Q: What is the target?

A: A Levilactobacillus protein containing a surface layer protein A domain. Its binding site spans strands, loops and helices, mixing hydrophobic patches with polar and charged groups.

Q: Here is the target sequence: MRKIAKLAMTAMTVLLVGGTVSTTASAATWHKGTPKALRGKYQGKRTSSVQGFGPAYTLTAKKFDISESNMPDQLVTHLKYKKIGTHLYRLKGHMAKSGFVLGGNMDYAVYRKSKTFAYTGYSYHKKHGFSKYDYAKKVNHFKDGGAILH

And the starting minibinder: SSSEKFRRILTILYHSQKYILERQVKNRGIEGEGEKEDVFRNMKDGFIDSLRDLYRENYDEFGSPENERRLEEYLELVRGL

Predicted complex (target, then binder):
């Protein structure tokens, strides 16, 4: 018990000191693509009855696809990420121009814990956190309709 | 009617443009107030162009003096965002 407990405490202490310094190699280094933990499909609630479906998000190894009612598709590619906290990632990429969506360089904060997903701008998140409108749930298939979040 | 259908399309697009303006400003890596104003202006110009393109590309269905006035009204709404 004493040797195993000491080794476990030492490993935990090293991780805490590394985390406190905020310079683990993976935390400090940008990685190409997306983290496996973020990959999946997620759907949020509608915000009005004129929307045919709640926002539908798909993250793959290389793509972040955002489908919103009455909007051109929003496809973000050339992705890179780093982990910036517990369940929290910074994700950068380039959104393609599509109709009135100008696109451009994007810089997200992305949350994932269990079935809960959320994203907003990284700088915005640092100042304001996530709002109730930023959340979605993991799904296997997207659905039309759905509840309206007021 | 063609006039009412066009008005509904413009209404949906205006609300979508307002929504995406707010979200894309949040989602970009913008730090300075001058950079924010430039992004707003560029996005609004793109919105205006997209509304004009919609009308031009669908002129056979929607072309009329009435719908041109409606278009100009919505362009002013976009400029005011």
């Amino acid at each position: 018990m004493r040797k195993i407990a000491k080794l476990a405490m030492t490993a935990m202490t090293v991780l805490l000191v590394g985390g406190t310094v905020s310079t683990t190699a993976s935390a400090a280094t940008w990685h190409k693509g997306t983290p496996k933990a973020l990959r999946g499909k997620y759907q949020g609630k509608r915000t009005s009855s004129v929307q045919g479906f709640g926002p539908a998000y798909t993250l793959t190894a290389k793509k972040f696809d955002i489908s919103e009612s009455n909007m051109p598709d929003q496809l973000v590619t050339h992705l890179k990420y780093k982990k910036i906290g517990t369940h929290l990632y910074r994700l950068k990429g380039h959104m393609a121009k599509s109709g009135f969506v100008l696109g451009g360089n994007m810089d997200y904060a992305v949350y994932r814990k269990s079935k809960t997903f959320a994203y907003t701008g990284y700088s915005y998140h640092k100042k304001h956190g996530f709002s109730k409108y930023d959340y979605a749930k993991k799904v296997n298939h997207f659905k039309d309709g759905g509840a309206i979040l007021h | 009617s063609s006039s009412e259908k066009f008005r509904r399309i413009l209404t949906i697009l205006y609300h979508s443009q307002k929504y995406i303006l707010e979200r894309q400003v949040k989602n970009r890596g913008i730090e300075g107030e001058g950079e924010k104003e430039d992004v707003f202006r560029n996005m609004k110009d793109g919105f205006i162009d997209s509304l004009r393109d919609l009308y031009r590309e669908n002129y056979d269905e929607f072309g009329s003096p009435e719908n041109e006035r409606r278009l100009e009204e919505y362009l002013e709404l976009v400029r005011g965002l």

How do they meet?

A: Binder helix 1 runs along target E68, N70, M71 and Y124, while helix 2 covers target F100 and L102. None of these binders has been made or assayed; all structures and outcomes are predictions.

Q: What is the verdict on S16->R + R23->P: tighter, looser or the same?

A: Far looser, by prediction. Originally, S16 hydrogen-bonds to the target's N70 backbone and R23 to its Y119; the mutant cannot be placed reliably. Proline may disrupt helix 1, though the two effects are inseparable.

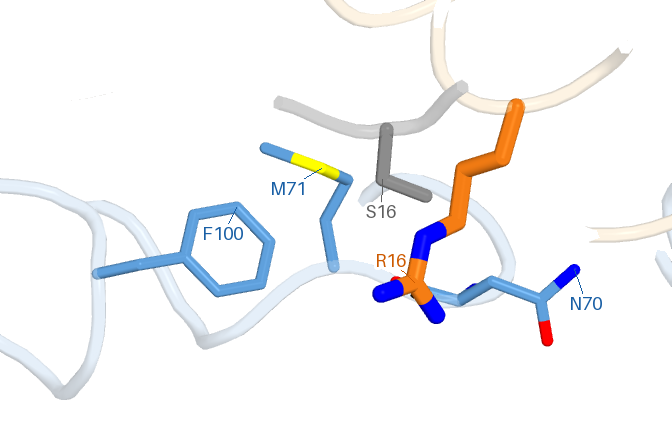
S16->R is shown with target N70, M71 and F100, the old side chain gray, the new orange and target residues blue. Dashes in these pictures mark polar contacts in a single prediction; some don't hold up in repeat predictions, and the text doesn't count them.

Q: If the starting design acquires just S16->Q, which way does binding move?

A: Upward, the predictions say, making this the best design so far. The longer side chain leaves target N70 and M71 to hydrogen-bond with T47 and rest against V50 and Q51. The whole binder shifts, and its Q24 gains a hydrogen bond to target Q74, so the benefit may not be local.

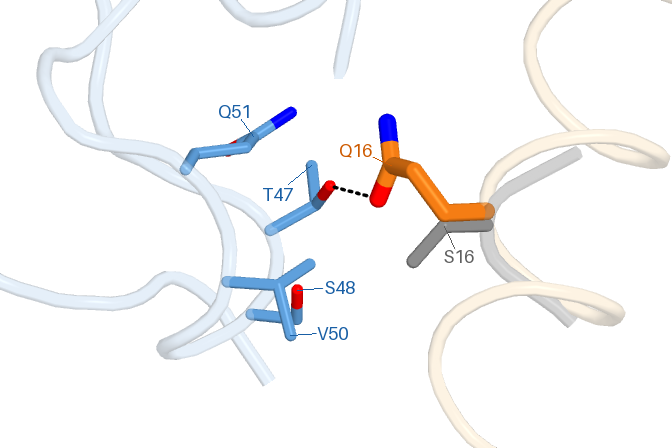
S16->Q is shown with target T47, S48, V50 and Q51, the old binder overlaid on the new pose.

Q: True or false: adding R23->K + F47->V boosts affinity.

A: False; predicted affinity falls. Lysine keeps the salt bridge to target E68, but the small valine on helix 2 only grazes target F100, and the pose shifts. Lost aromatic packing is plausible, though either mutation could be responsible.

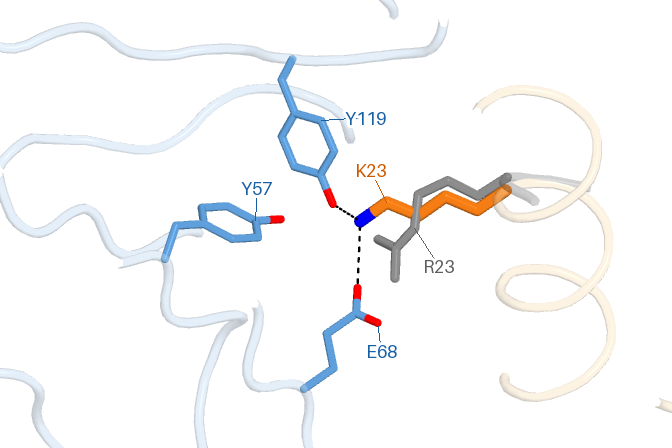
R23->K is shown with target Y57, E68 and Y119, the old binder overlaid on the new pose.

Q: Does the binder do better with I20->F?

A: Yes, modelled binding improves, and the mutation stays. On helix 1, isoleucine meets only target M71, whereas phenylalanine also reaches the target's E68, Q74 and V101. The larger ring probably fills this patch more completely.

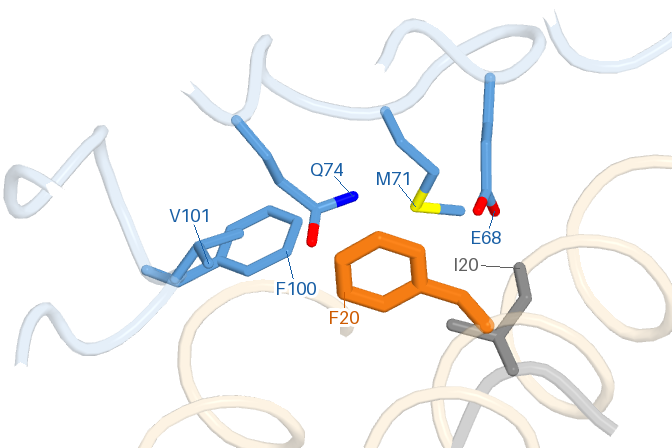
I20->F is shown with target E68, M71, Q74, F100 and V101.

Q: Should I expect N42->R to leave binding intact or change it?

A: Expect a change for the worse. Both side chains lie against target L102, but their helix 2 neighbors suffer: M43 loses target F100, and F47 loses target M71. A long, charged residue may suit this hydrophobic area poorly.

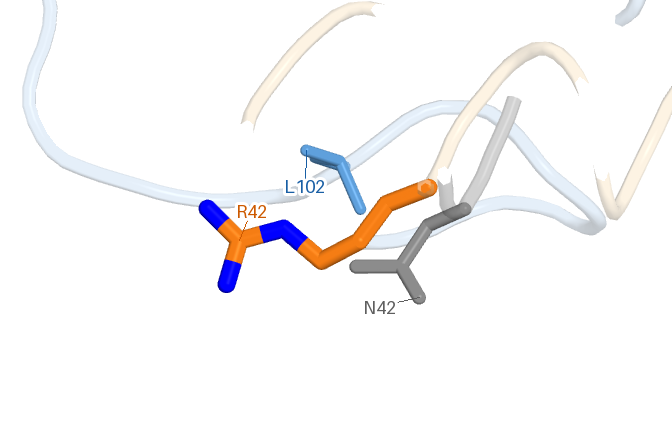
N42->R is shown beside target L102.

Q: Tighter, looser or the same with F20->L + M43->L?

A: Much looser in the predictions, with no dependable pose. The mutant replaces both the broadly packed ring at 20 and a helix 2 methionine touching target F100. Leucine is hydrophobic too, so shape may matter at either position.

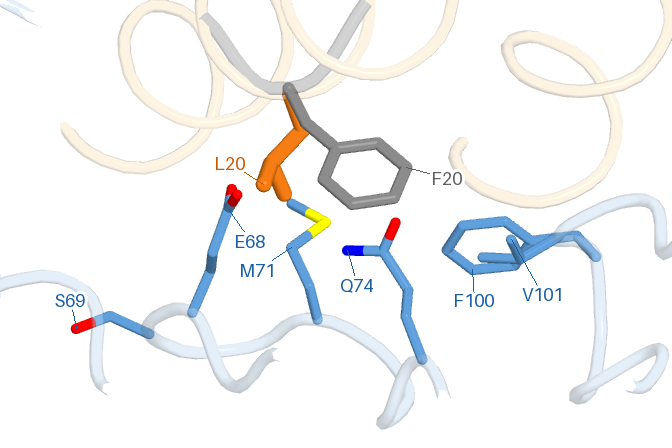
F20->L is overlaid on the earlier pose, with target E68, M71, Q74 and V101.

Q: Suppose the best design so far acquires Q24->F + N42->D. Where does binding go?

A: Downward, as modelled. Position 24 loses its hydrogen bond to target Q74, and aspartate scarcely reaches target L102, where asparagine rested. Either loss could contribute.

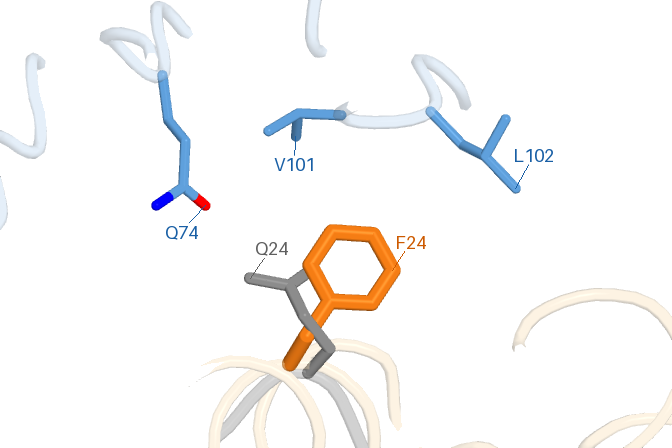
Q24->F is shown with target Q74, V101 and L102.

Q: True or false: L13->F raises affinity.

A: False; computed affinity stays level, and L13 remains. This helix 1 leucine leans on target N70, which phenylalanine only brushes. The ring apparently finds nothing extra to cover.

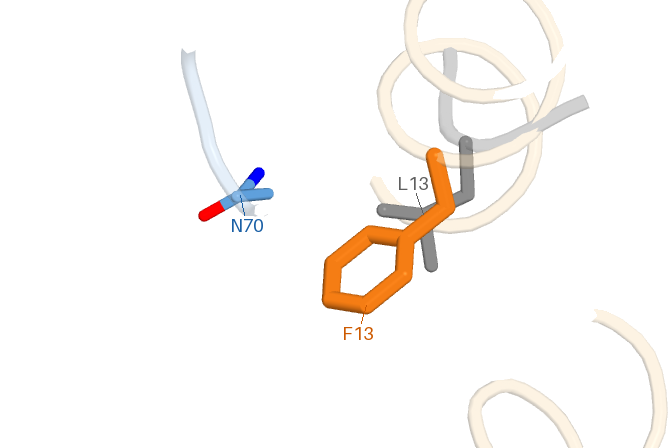
L13->F is shown beside target N70.

Q: Is binding better with N42->V?

A: No, it is predicted to be about the same, so N42 stays. Valine touches target L102 as asparagine does, suggesting that a small, neutral residue suffices.

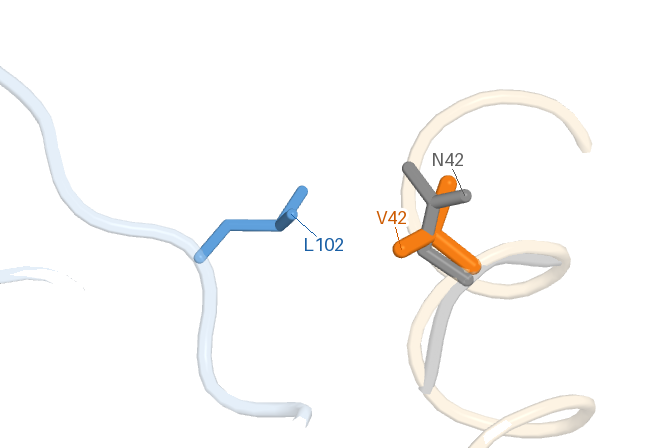
N42->V is shown beside target L102.

Q: Does Q16->S + G29->S leave binding intact or change it?

A: It changes predicted binding for the better, and both carry forward. Serine 16 keeps the hydrogen bond that glutamine now makes to target N70. In the binder's loop, glycine hardly reaches target S123, whereas serine hydrogen-bonds to the target backbone at S123 and Y124. That may anchor the loop, but no mutant isolates it.

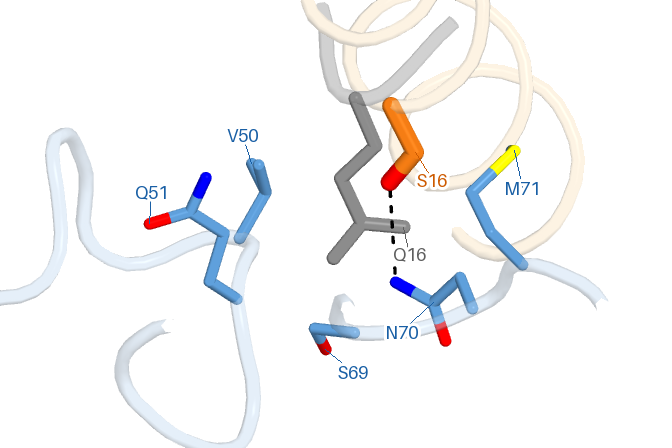
Q16->S is shown with target V50, Q51, S69, N70 and M71.

Q: Your verdict on K26->R?

A: Looser, as computed. Near the end of helix 1, lysine forms a salt bridge with target D134 and hydrogen bonds with the target's S131 and G121 backbone. Arginine retains only the packing against target Y124. Despite the same charge, its broader tip seems not to fit.

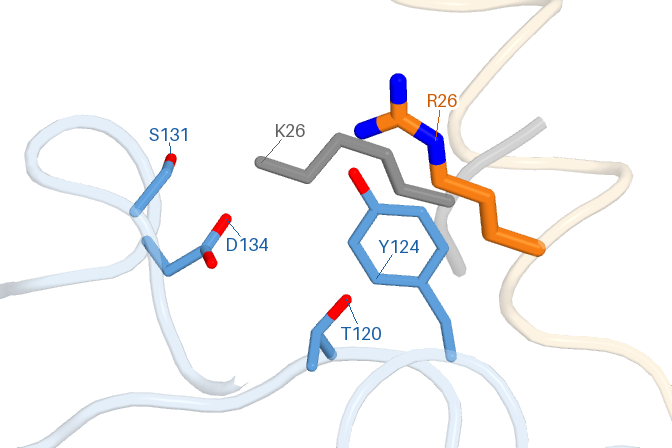
K26->R is shown with target T120, Y124, S131 and D134.

Q: Which way would binding move with F20->H?

A: Downward, by prediction. Histidine keeps target M71 but loses E68, Q74 and V101. Like isoleucine, this smaller, more polar ring probably covers too little of the patch.

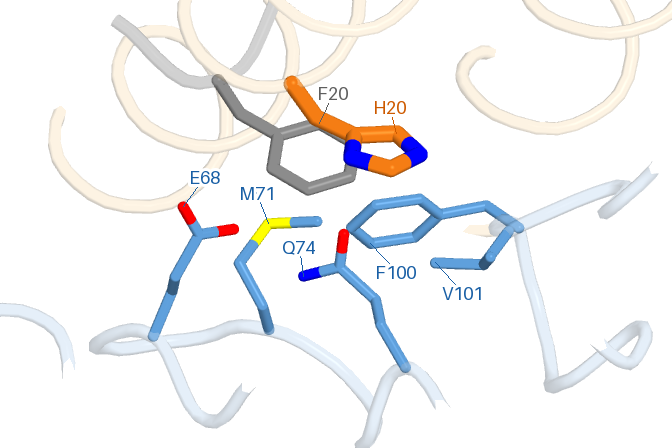
F20->H is shown with target E68, M71, Q74, F100 and V101.

Q: True or false: R23->P + E31->Y boosts affinity.

A: False; predicted affinity drops sharply, and no reliable pose emerges. The binder gives up R23's links to target Y57 and E68, plus loop residue E31's salt bridge to target K127. Helix-breaking proline is again a suspect, though never examined alone.

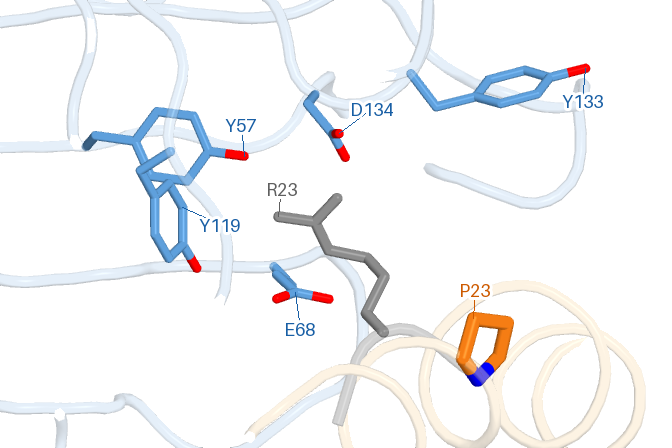
R23->P is overlaid on the earlier pose, with target Y57, E68, Y119, Y133 and D134.

Q: Does the binder bind better with Y19->I?

A: Yes, it is expected to, and the mutation is kept. Tyrosine on helix 1 rests against target T47, while isoleucine only skims that loop. Binder H15 gains contact with target V50, but binder F20 loses target V101, so the contacts offer no clear explanation.

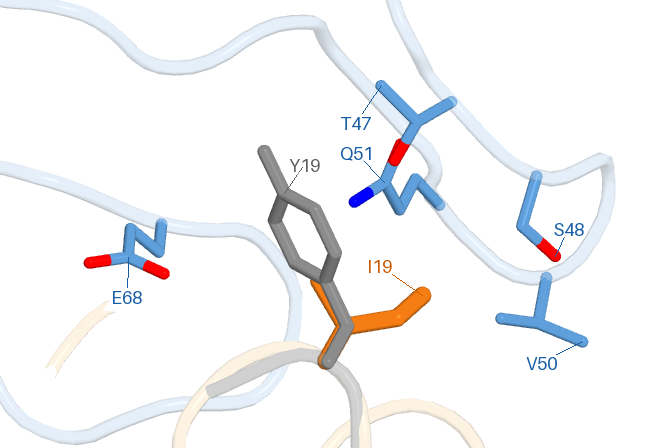
Y19->I is shown with target T47, S48, V50, Q51 and E68.

Q: Should I expect V39->F to change binding?

A: Expect it to stay intact, so V39 remains. On helix 2, phenylalanine settles against target L102, which valine hardly reaches, but the added contact brings no evident benefit.

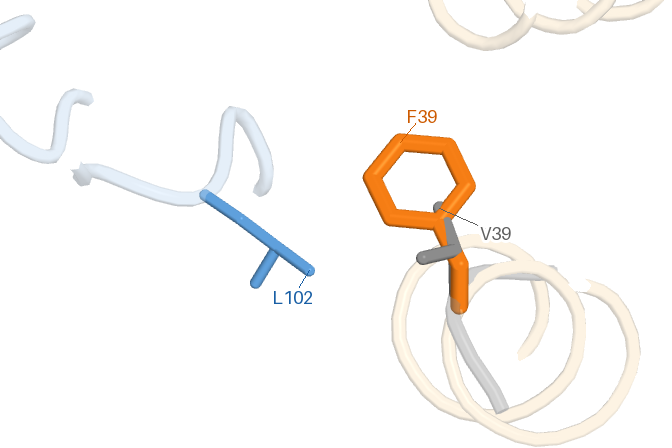
V39->F is shown beside target L102.

Q: And V39->F + F40->K: tighter, looser or the same?

A: Tighter, as modelled, and both are kept. F39 again meets target L102. Since V39->F alone is neutral, F40->K appears to make the difference, at least alongside F39. Neither residue at 40 touches the target steadily, so the contacts leave this unexplained.

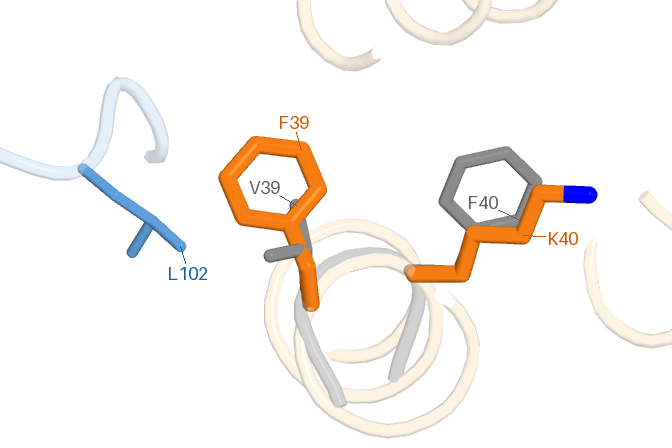
V39->F + F40->K is shown with target L102.

Q: Which design is best overall?

A: The one carrying Y19->I + I20->F + G29->S + V39->F + F40->K, with position 16 back to serine. It is predicted to bind far better than the start, with a confidently modelled interface.

Its sequence is: SSSEKFRRILTILYHSQKIFLERQVKNRSIEGEGEKEDFKRNMKDGFIDSLRDLYRENYDEFGSPENERRLEEYLELVRGL

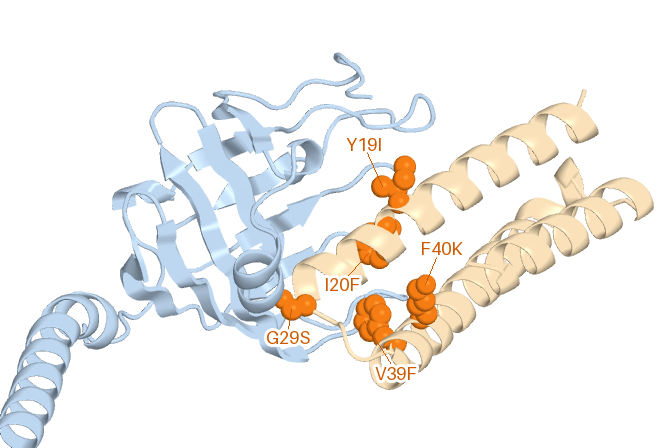
The final complex shows the target in pale blue and the binder in pale orange, with side chains that differ from the start as orange spheres.

Q: What does this target want from a binder?

A: The predictions favor a large hydrophobic ring at binder position 20, against target M71 and V101. Around it, they favor matched polar partners: S16 for target N70, R23 for target E68 and Y57, Q24 for target Q74, and K26 for target D134. In the best design's loop, S29 reaches the target backbone and E31 pairs with target K127. On helix 2, hydrophobic F39, M43 and F47 cover target F100 and L102. I19 and K40 are favored too, despite little direct contact.

The predictions disfavor arginine at 26 or 42, smaller residues at 20, and probably proline within helix 1. Extra aromatic bulk alone, as at 13 or 39, brings no expected gain.